# Side-chain swaps in a minibinder against an archaeal thioredoxin domain-containing protein

The target was a thioredoxin domain-containing protein from Archaea.

Target sequence: MEEARDPDAFRRIVLESPEPAVVMFWATWCPFCRRFKSEFERLRDELRARFVSVFLDDESNPLWEDYAVDVVPTIALFRDGEIIERENGVLGYGIDRAMARAFADRAVRRLSGGIGSQPR

Starting binder sequence: QSNMSRREYLRRKNKYVNKAAVLGEDATSDAEMFQILKDVLDEEGIPVPDAEIREVARRRMAQ

The predicted pose of the binder on its target:
């Protein structure tokens, strides 16, 4: 799993990626993030994308504001430098298995998009 | 009079709720977790309504 420990690393690994990236915005001081780590790794088995953990431990990291990260953990699918799917953690709770599966289902559909994605 | 931006407020609330969750890892009741949360948030000057603190405590203890 790739790691982005500062905004420059985030830009190179995630924003400039030629491939889609699933990002976990997290902080090491967050117990809900540590508990979620196994579920995040399970998503790796289900999705054809780069998996990147982005460290937000530093309160001054601009990524908190740039991506409106209000709660950690938060996961997002990036493609071509933009978020195309997202799941925010719940304050005092985090992200559970059902939330992670809902995210994965949306991500699979976005990564499998094709001609005629609008019915009728 | 110190007015945090909405995003700064949310970011600090998130950080200190997580700090309180660590401090309260041995808490045995919603009331105990509530008091730990309230003490941490008050110390850091983060105004959070008691009802919201109770809900966060309930979520933490339900795990």
């Amino acid at each position: 799993m790739e790691e982005a420990r500062d905004p420059d690393a985030f830009r190179r690994i995630v924003l400039e990626s030629p491939e889609p990236a699933v990002v976990m915005f997290w902080a090491t001081w967050c117990p809900f993030c540590r508990r979620f780590k196994s579920e995040f790794e399970r998503l790796r088995d289900e999705l054809r994308a780069r998996f990147v953990s982005v460290f937000l431990d530093d309160e001054s990291n601009p990524l908190w504001e740039d991506y409106a990260v209000d709660v950690v953990p938060t996961i997002a699918l990036f493609r071509d430098g933009e978020i195309i799917e997202r799941e925010n953690g719940v304050l005092g709770y985090g992200i559970d298995r059902a939330m992670a599966r809902a995210f994965a289902d949306r991500a699979v559909r976005r990564l499998s998009g094709g001609i005629g994605s609008q019915p009728r | 009079q110190s007015n945090m931006s909405r995003r700064e407020y949310l970011r600090r609330k998130n950080k200190y709720v997580n700090k309180a969750a660590v401090l309260g890892e041995d808490a045995t009741s919603d009331a105990e977790m509530f008091q730990i949360l309230k003490d941490v948030l008050d110390e850091e000057g983060i105004p959070v309504p008691d009802a919201e603190i109770r809900e966060v405590a309930r979520r933490r203890m339900a795990q």

Nothing was measured in a lab: every structure and outcome here came from computer prediction.

## Design 1: N18M

N18M was predicted to be harmful, so the starting binder stayed the best design so far. N18, in the binder's first helix, lay against target W29, C30, P31 and F32, and methionine reached the same residues. Elsewhere, binder R7 lost its salt bridge to target D70. A greasy side chain would seem to suit this largely nonpolar patch, but the longer methionine may have nudged the helix out of position.

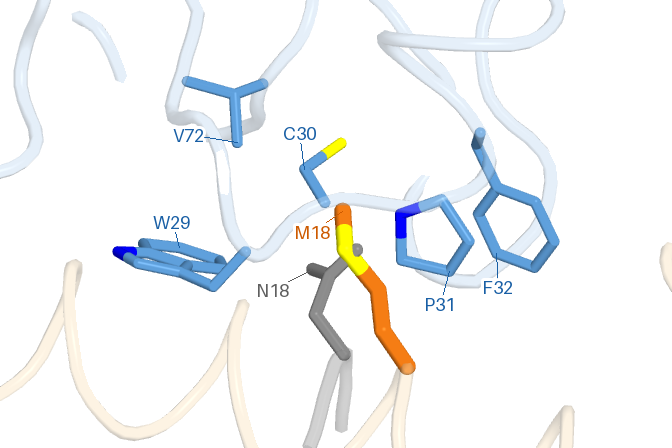
N18M, with the old side chain in gray, the new one in orange, and target W29, C30, P31, F32 and V72 in blue. Dashes in these pictures mark polar contacts in a single prediction; the discussion ignores those that don't recur across predictions.

## Design 2: K13F+V22L

With K13F+V22L, computed binding went down sharply. These first-helix residues had touched target L91 and P31, respectively, but the variant could not be placed on the target reliably. The added bulk may have been hard to accommodate, though neither swap could be blamed individually.

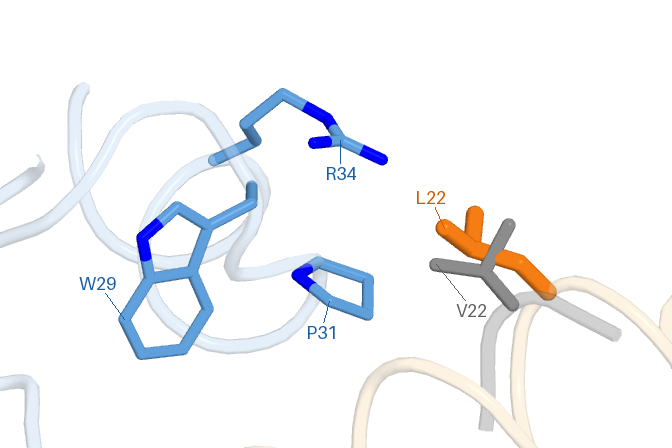
V22L beside target W29, P31 and R34.

## Design 3: Q63E

Q63E was predicted to be harmless, but it brought no gain and was not kept. The binder's terminal glutamine had rested on target F32 and hydrogen-bonded to R35 and the backbone of Y93. Glutamate touched only Y93, forming no salt bridge with R35 despite its charge.

The binder also shifted. Its R6 replaced R7 as the partner of target D70, R7 paired with target E65, and binder K15 lost its bridge to target E59. These gains and losses may have roughly cancelled.

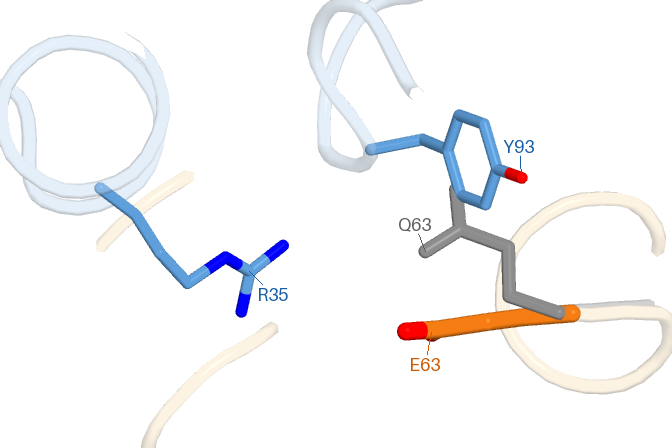
Q63E near target R35 and Y93, with the old binder laid onto the new pose.

## Design 4: K13E

K13E ranked about level with the best design so far and was not carried forward. Lysine and glutamate both leaned on target L91, and binder R7 gained a salt bridge to target E65. A leucine can contact the carbon stem of either side chain, which probably explains why reversing the charge mattered so little.

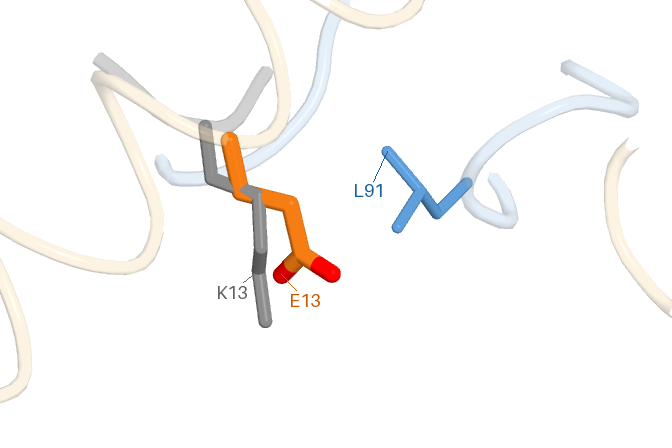
K13E next to target L91.

## Design 5: R11D+K15Y

R11D+K15Y made a much poorer predicted binder. In the first helix, R11 had lain against target W64 and formed a salt bridge with E65, while binder K15 had done likewise with target W29 and E59. The variant had no dependable pose to inspect. Removing two positive charges and adding a negative one opposite an acidic surface was a plausible cause, although the swaps were not tested separately.

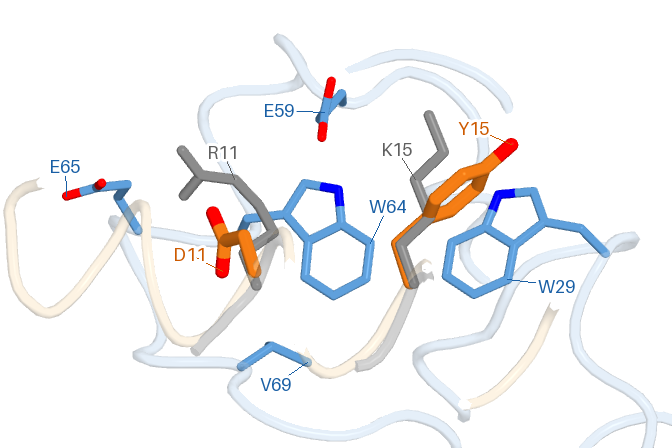
R11D+K15Y laid onto the earlier design's pose, with target W29, E59, W64, E65 and V69.

## Design 6: N14H

N14H ranked lower than the starting binder. N14 sat in the first helix against target D70, V71 and L91, and with histidine there the binder's placement became uncertain. Histidine can donate and accept hydrogen bonds much as asparagine does, so the size or shape of its ring may have been the obstacle.

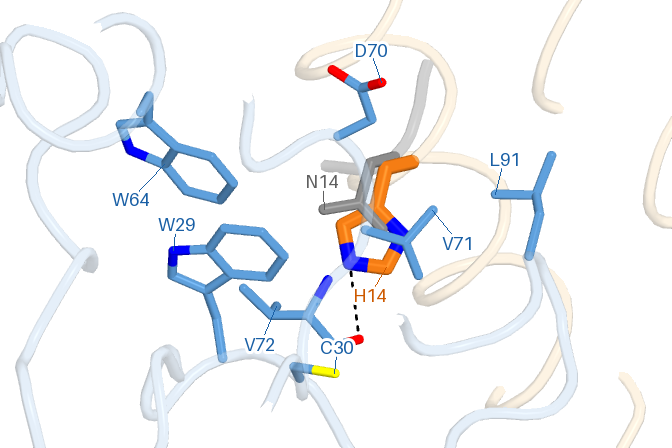
N14H among target W29, W64, D70, V71, V72 and L91.

## Design 7: N14Y

N14Y was predicted to be severely damaging. Again the modelled complex was too uncertain to show what replaced asparagine's contacts with target D70, V71 and L91. Tyrosine is larger than histidine and fared worse, suggesting that this site had little spare room.

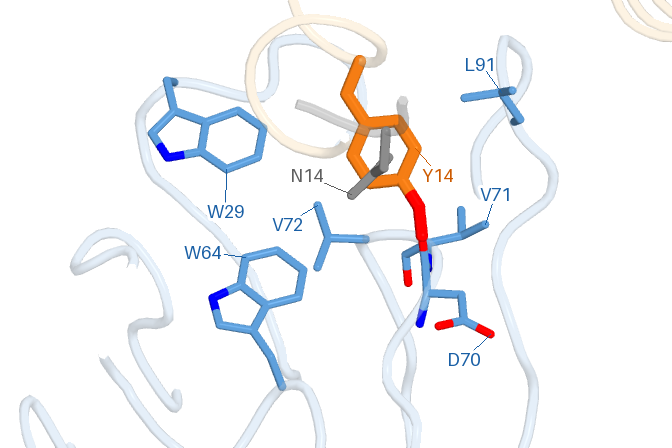
N14Y with target W29, W64, D70, V71, V72 and L91.

## Design 8: R11H

With R11H, computed binding went up substantially, and this became the best design so far. Arginine had touched target W64 and paired with E65. Histidine gave up that salt bridge but kept W64, added contacts with target W29 and E59, and hydrogen-bonded to the backbone of target D57. A compact ring with a polar edge probably suited this mix of tryptophans and exposed loop backbone.

The neighbours rearranged too. Binder R6 met target E65 and took over the D70 salt bridge from binder R7, which moved from target A68 to S60. Binder K15 lost its bridge to target E59. The benefit may therefore have come partly from how the whole helix settled.

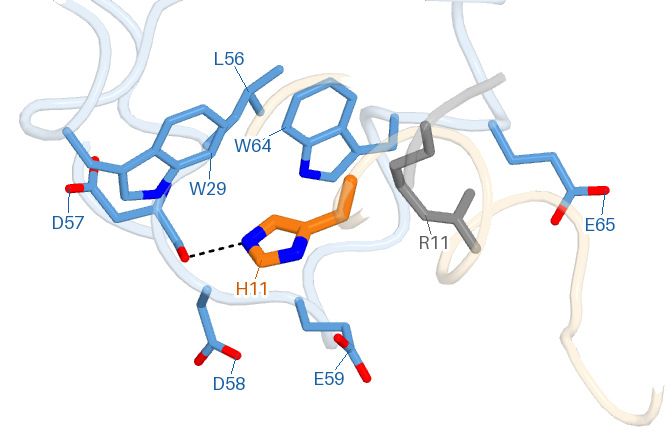
R11H beside target W29, D57, E59, W64 and E65.

## Design 9: H11R+N14D

H11R+N14D ranked lower than the R11H design. Restoring arginine recovered the salt bridge to target E65 but gave up the bond to the D57 backbone, and binder R6 lost its pairing with target D70.

In the R11H design, binder N14 had nestled among target W29, W64, V71 and V72, hydrogen-bonding to the backbones of D70 and V72. Aspartate touched target V71 and L91 and kept only the V72 bond. Either swap could have contributed to the drop.

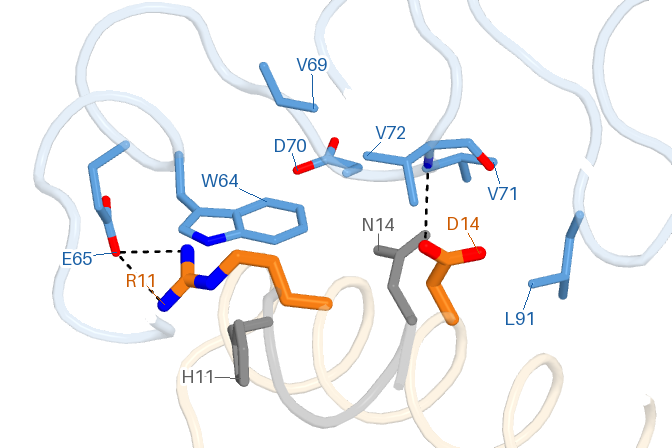
H11R+N14D with target W64, E65, D70, V71, V72 and L91.

## Design 10: N14D

N14D alone, with H11 retained, was predicted to be very harmful. Aspartate again kept the bond to the target's V72 backbone while losing the D70 bond and the tryptophan contacts. Binder R7 also displaced R6 at target D70.

Aspartate is about the size of asparagine but lacks the amide NH2 that can donate to a backbone carbonyl. That loss, plus a negative charge near target D70, was the likely problem. The penalty was larger than in design 9, so the effect of N14D apparently depended on the residue at binder position 11.

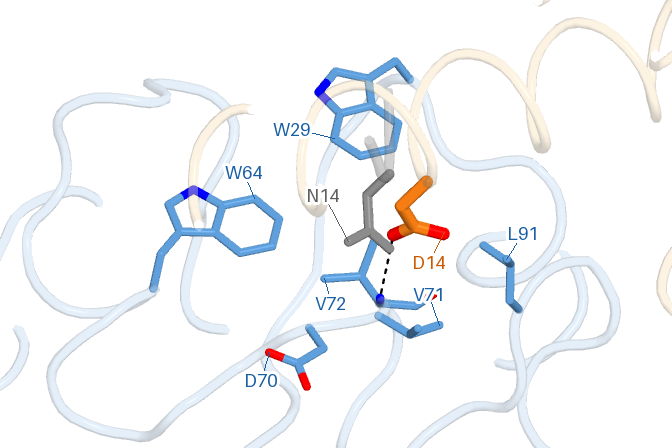
N14D among target W29, W64, D70, V71, V72 and L91.

## Design 11: R60I+Q63N

R60I+Q63N was predicted to be advantageous, and both swaps joined R11H in the best design so far. R60, in the binder's third helix, had only grazed target F32 and G92. Isoleucine settled against G92, and their backbones formed a hydrogen bond. At the binder's tip, N63 kept glutamine's contact with target Y93 and added R35.

Farther away, binder H11 traded target W29 for D58 and gained a bond to the E59 backbone, while binder N18 picked up W29. The shorter side chains may have let the third helix approach the target's glycine-containing loop more closely, but neither swap could be credited alone.

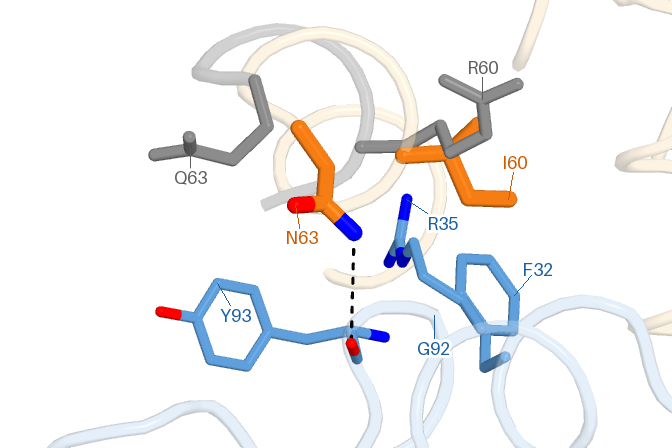
R60I+Q63N near target F32, R35, G92 and Y93.

## Design 12: H11R+V56I

Computed binding went down with H11R+V56I. Arginine again paired with target E65, at the cost of histidine's bonds to the D57 and E59 backbones, and binder R6 ceded target D70 to R7. In the third helix, V56 had rested on target L91, whereas the larger isoleucine only brushed L91 and G92. Given design 8, losing histidine was the likelier cause, though V56I may have contributed.

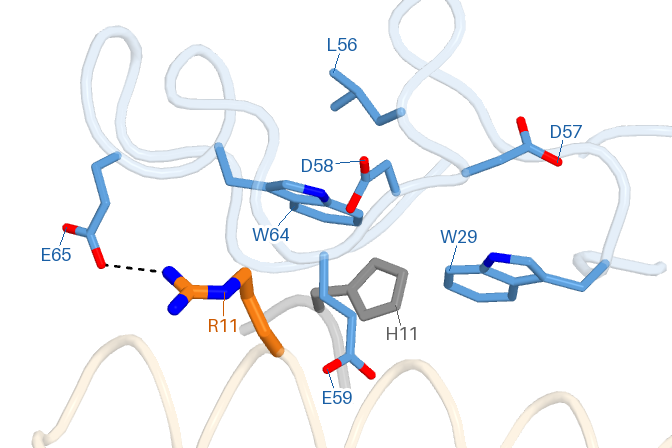
H11R beside target W29, D57, D58, E59, W64 and E65.

## Design 13: I60Y

I60Y ranked far lower than the best design so far. Tyrosine reached target F32 but lost isoleucine's contact and main-chain hydrogen bond with G92. Binder R59 also lost its bond to the backbone of target L91, as did binder H11 with target E59. The large ring probably held the third helix away from the loop, and a new aromatic contact did not appear to compensate.

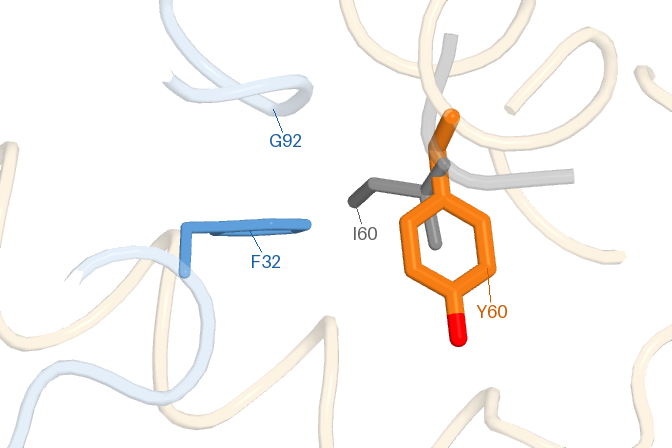
I60Y with target F32 and G92.

## Design 14: R6E

R6E gave a far poorer predicted binder. Near the start of the first helix, R6 had touched target E65 and formed a salt bridge with D70. Glutamate found no lasting contact, and binder H11 lost its hold on target D58 and the E59 backbone. Repulsion from the acidic surface was the likely reason. The same kind of reversal had been tolerated at binder position 13, which faced a leucine.

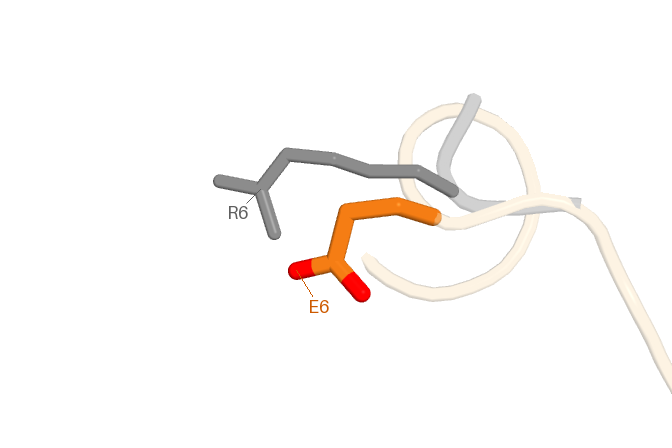
R6E, with the old binder laid onto the new pose and no target residue close enough to be drawn.

## Design 15: E52F

E52F was predicted to be damaging. E52, in the binder's third helix, had scarcely reached target L91, and phenylalanine made fuller contact with it. No other contacts changed, so they did not explain why this apparently sensible hydrophobic pairing ranked lower.

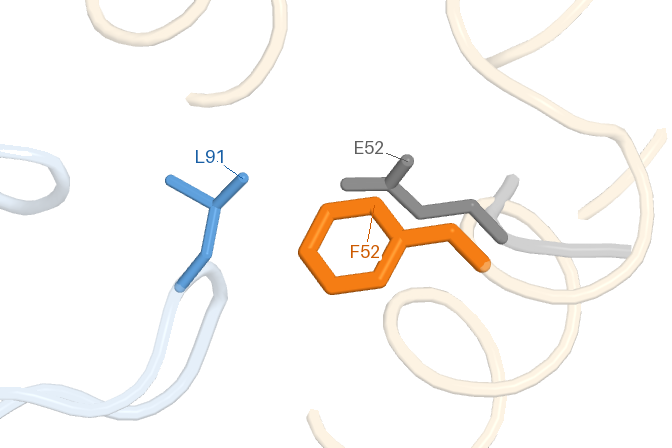
E52F next to target L91.

## Design 16: H11R+N18S

H11R+N18S ranked lower and was not kept. Arginine touched target E59 and W64 but made neither histidine's backbone bonds nor, this time, a salt bridge to E65. Serine kept asparagine's contacts with target W29 and P31 but lost C30. Binder L10 also came away from target W64. Both swaps may have loosened the first helix, and their shares could not be separated.

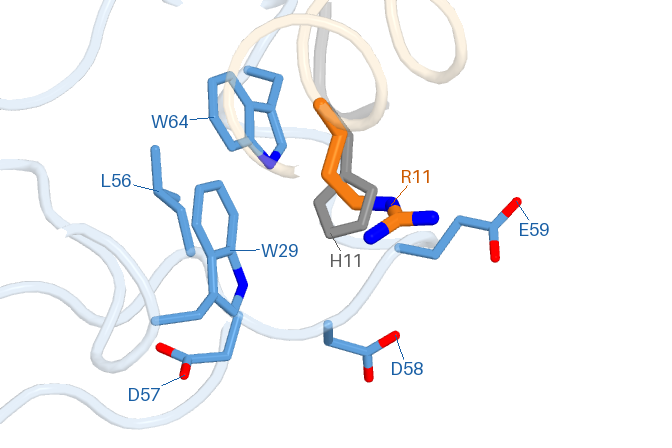
H11R with target W29, L56, D57, D58, E59 and W64.

## The final design and what the predictions favored

The best design overall was design 11, carrying R11H+R60I+Q63N. It ranked far higher than the starting binder, and its interface was predicted with confidence.

Final binder sequence: QSNMSRREYLHRKNKYVNKAAVLGEDATSDAEMFQILKDVLDEEGIPVPDAEIREVARRIMAN

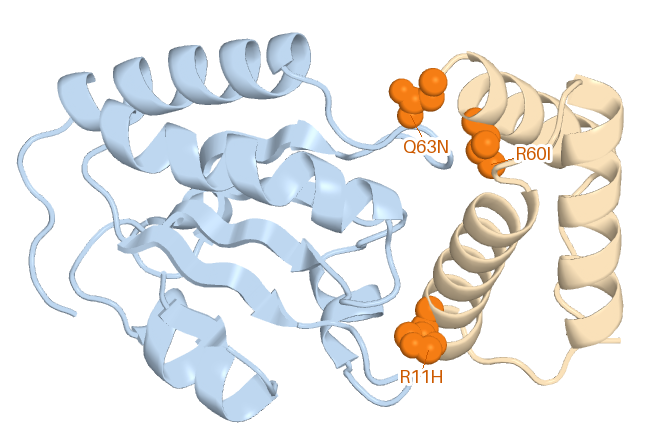
The whole final complex, with the target in pale blue, the binder in pale orange, and the R11H, R60I and Q63N side chains as orange spheres.

The binder's first helix carried most of the modelled interface, and at its centre the predictions favored compact polar side chains that bonded to target backbone. Histidine at position 11, lying against target W64 and bonding to D57 and E59, was preferred over arginine. Asparagine at 14, bonding to target D70 and V72, was preferred over histidine, tyrosine and aspartate. Around them, the favored arrangement had arginine at 6 paired with target D70, asparagine at 18 against target W29 to P31, and small nonpolar residues at 17, 21 and 22 on target L91, F32 and P31.

The third helix held the target's V90 to Y93 loop through binder V56, R59 and I60. Here the predictions favored isoleucine at 60 together with asparagine at 63, a combination in which the two backbones hydrogen-bonded at target G92.

The predictions argued against acidic residues at binder positions 6 and 14, and possibly 11, although glutamate was tolerated at 13 and 63. They also argued against adding bulk just to gain contact: rings at 14, methionine at 18, phenylalanine at 52 and tyrosine at 60 all lowered computed binding.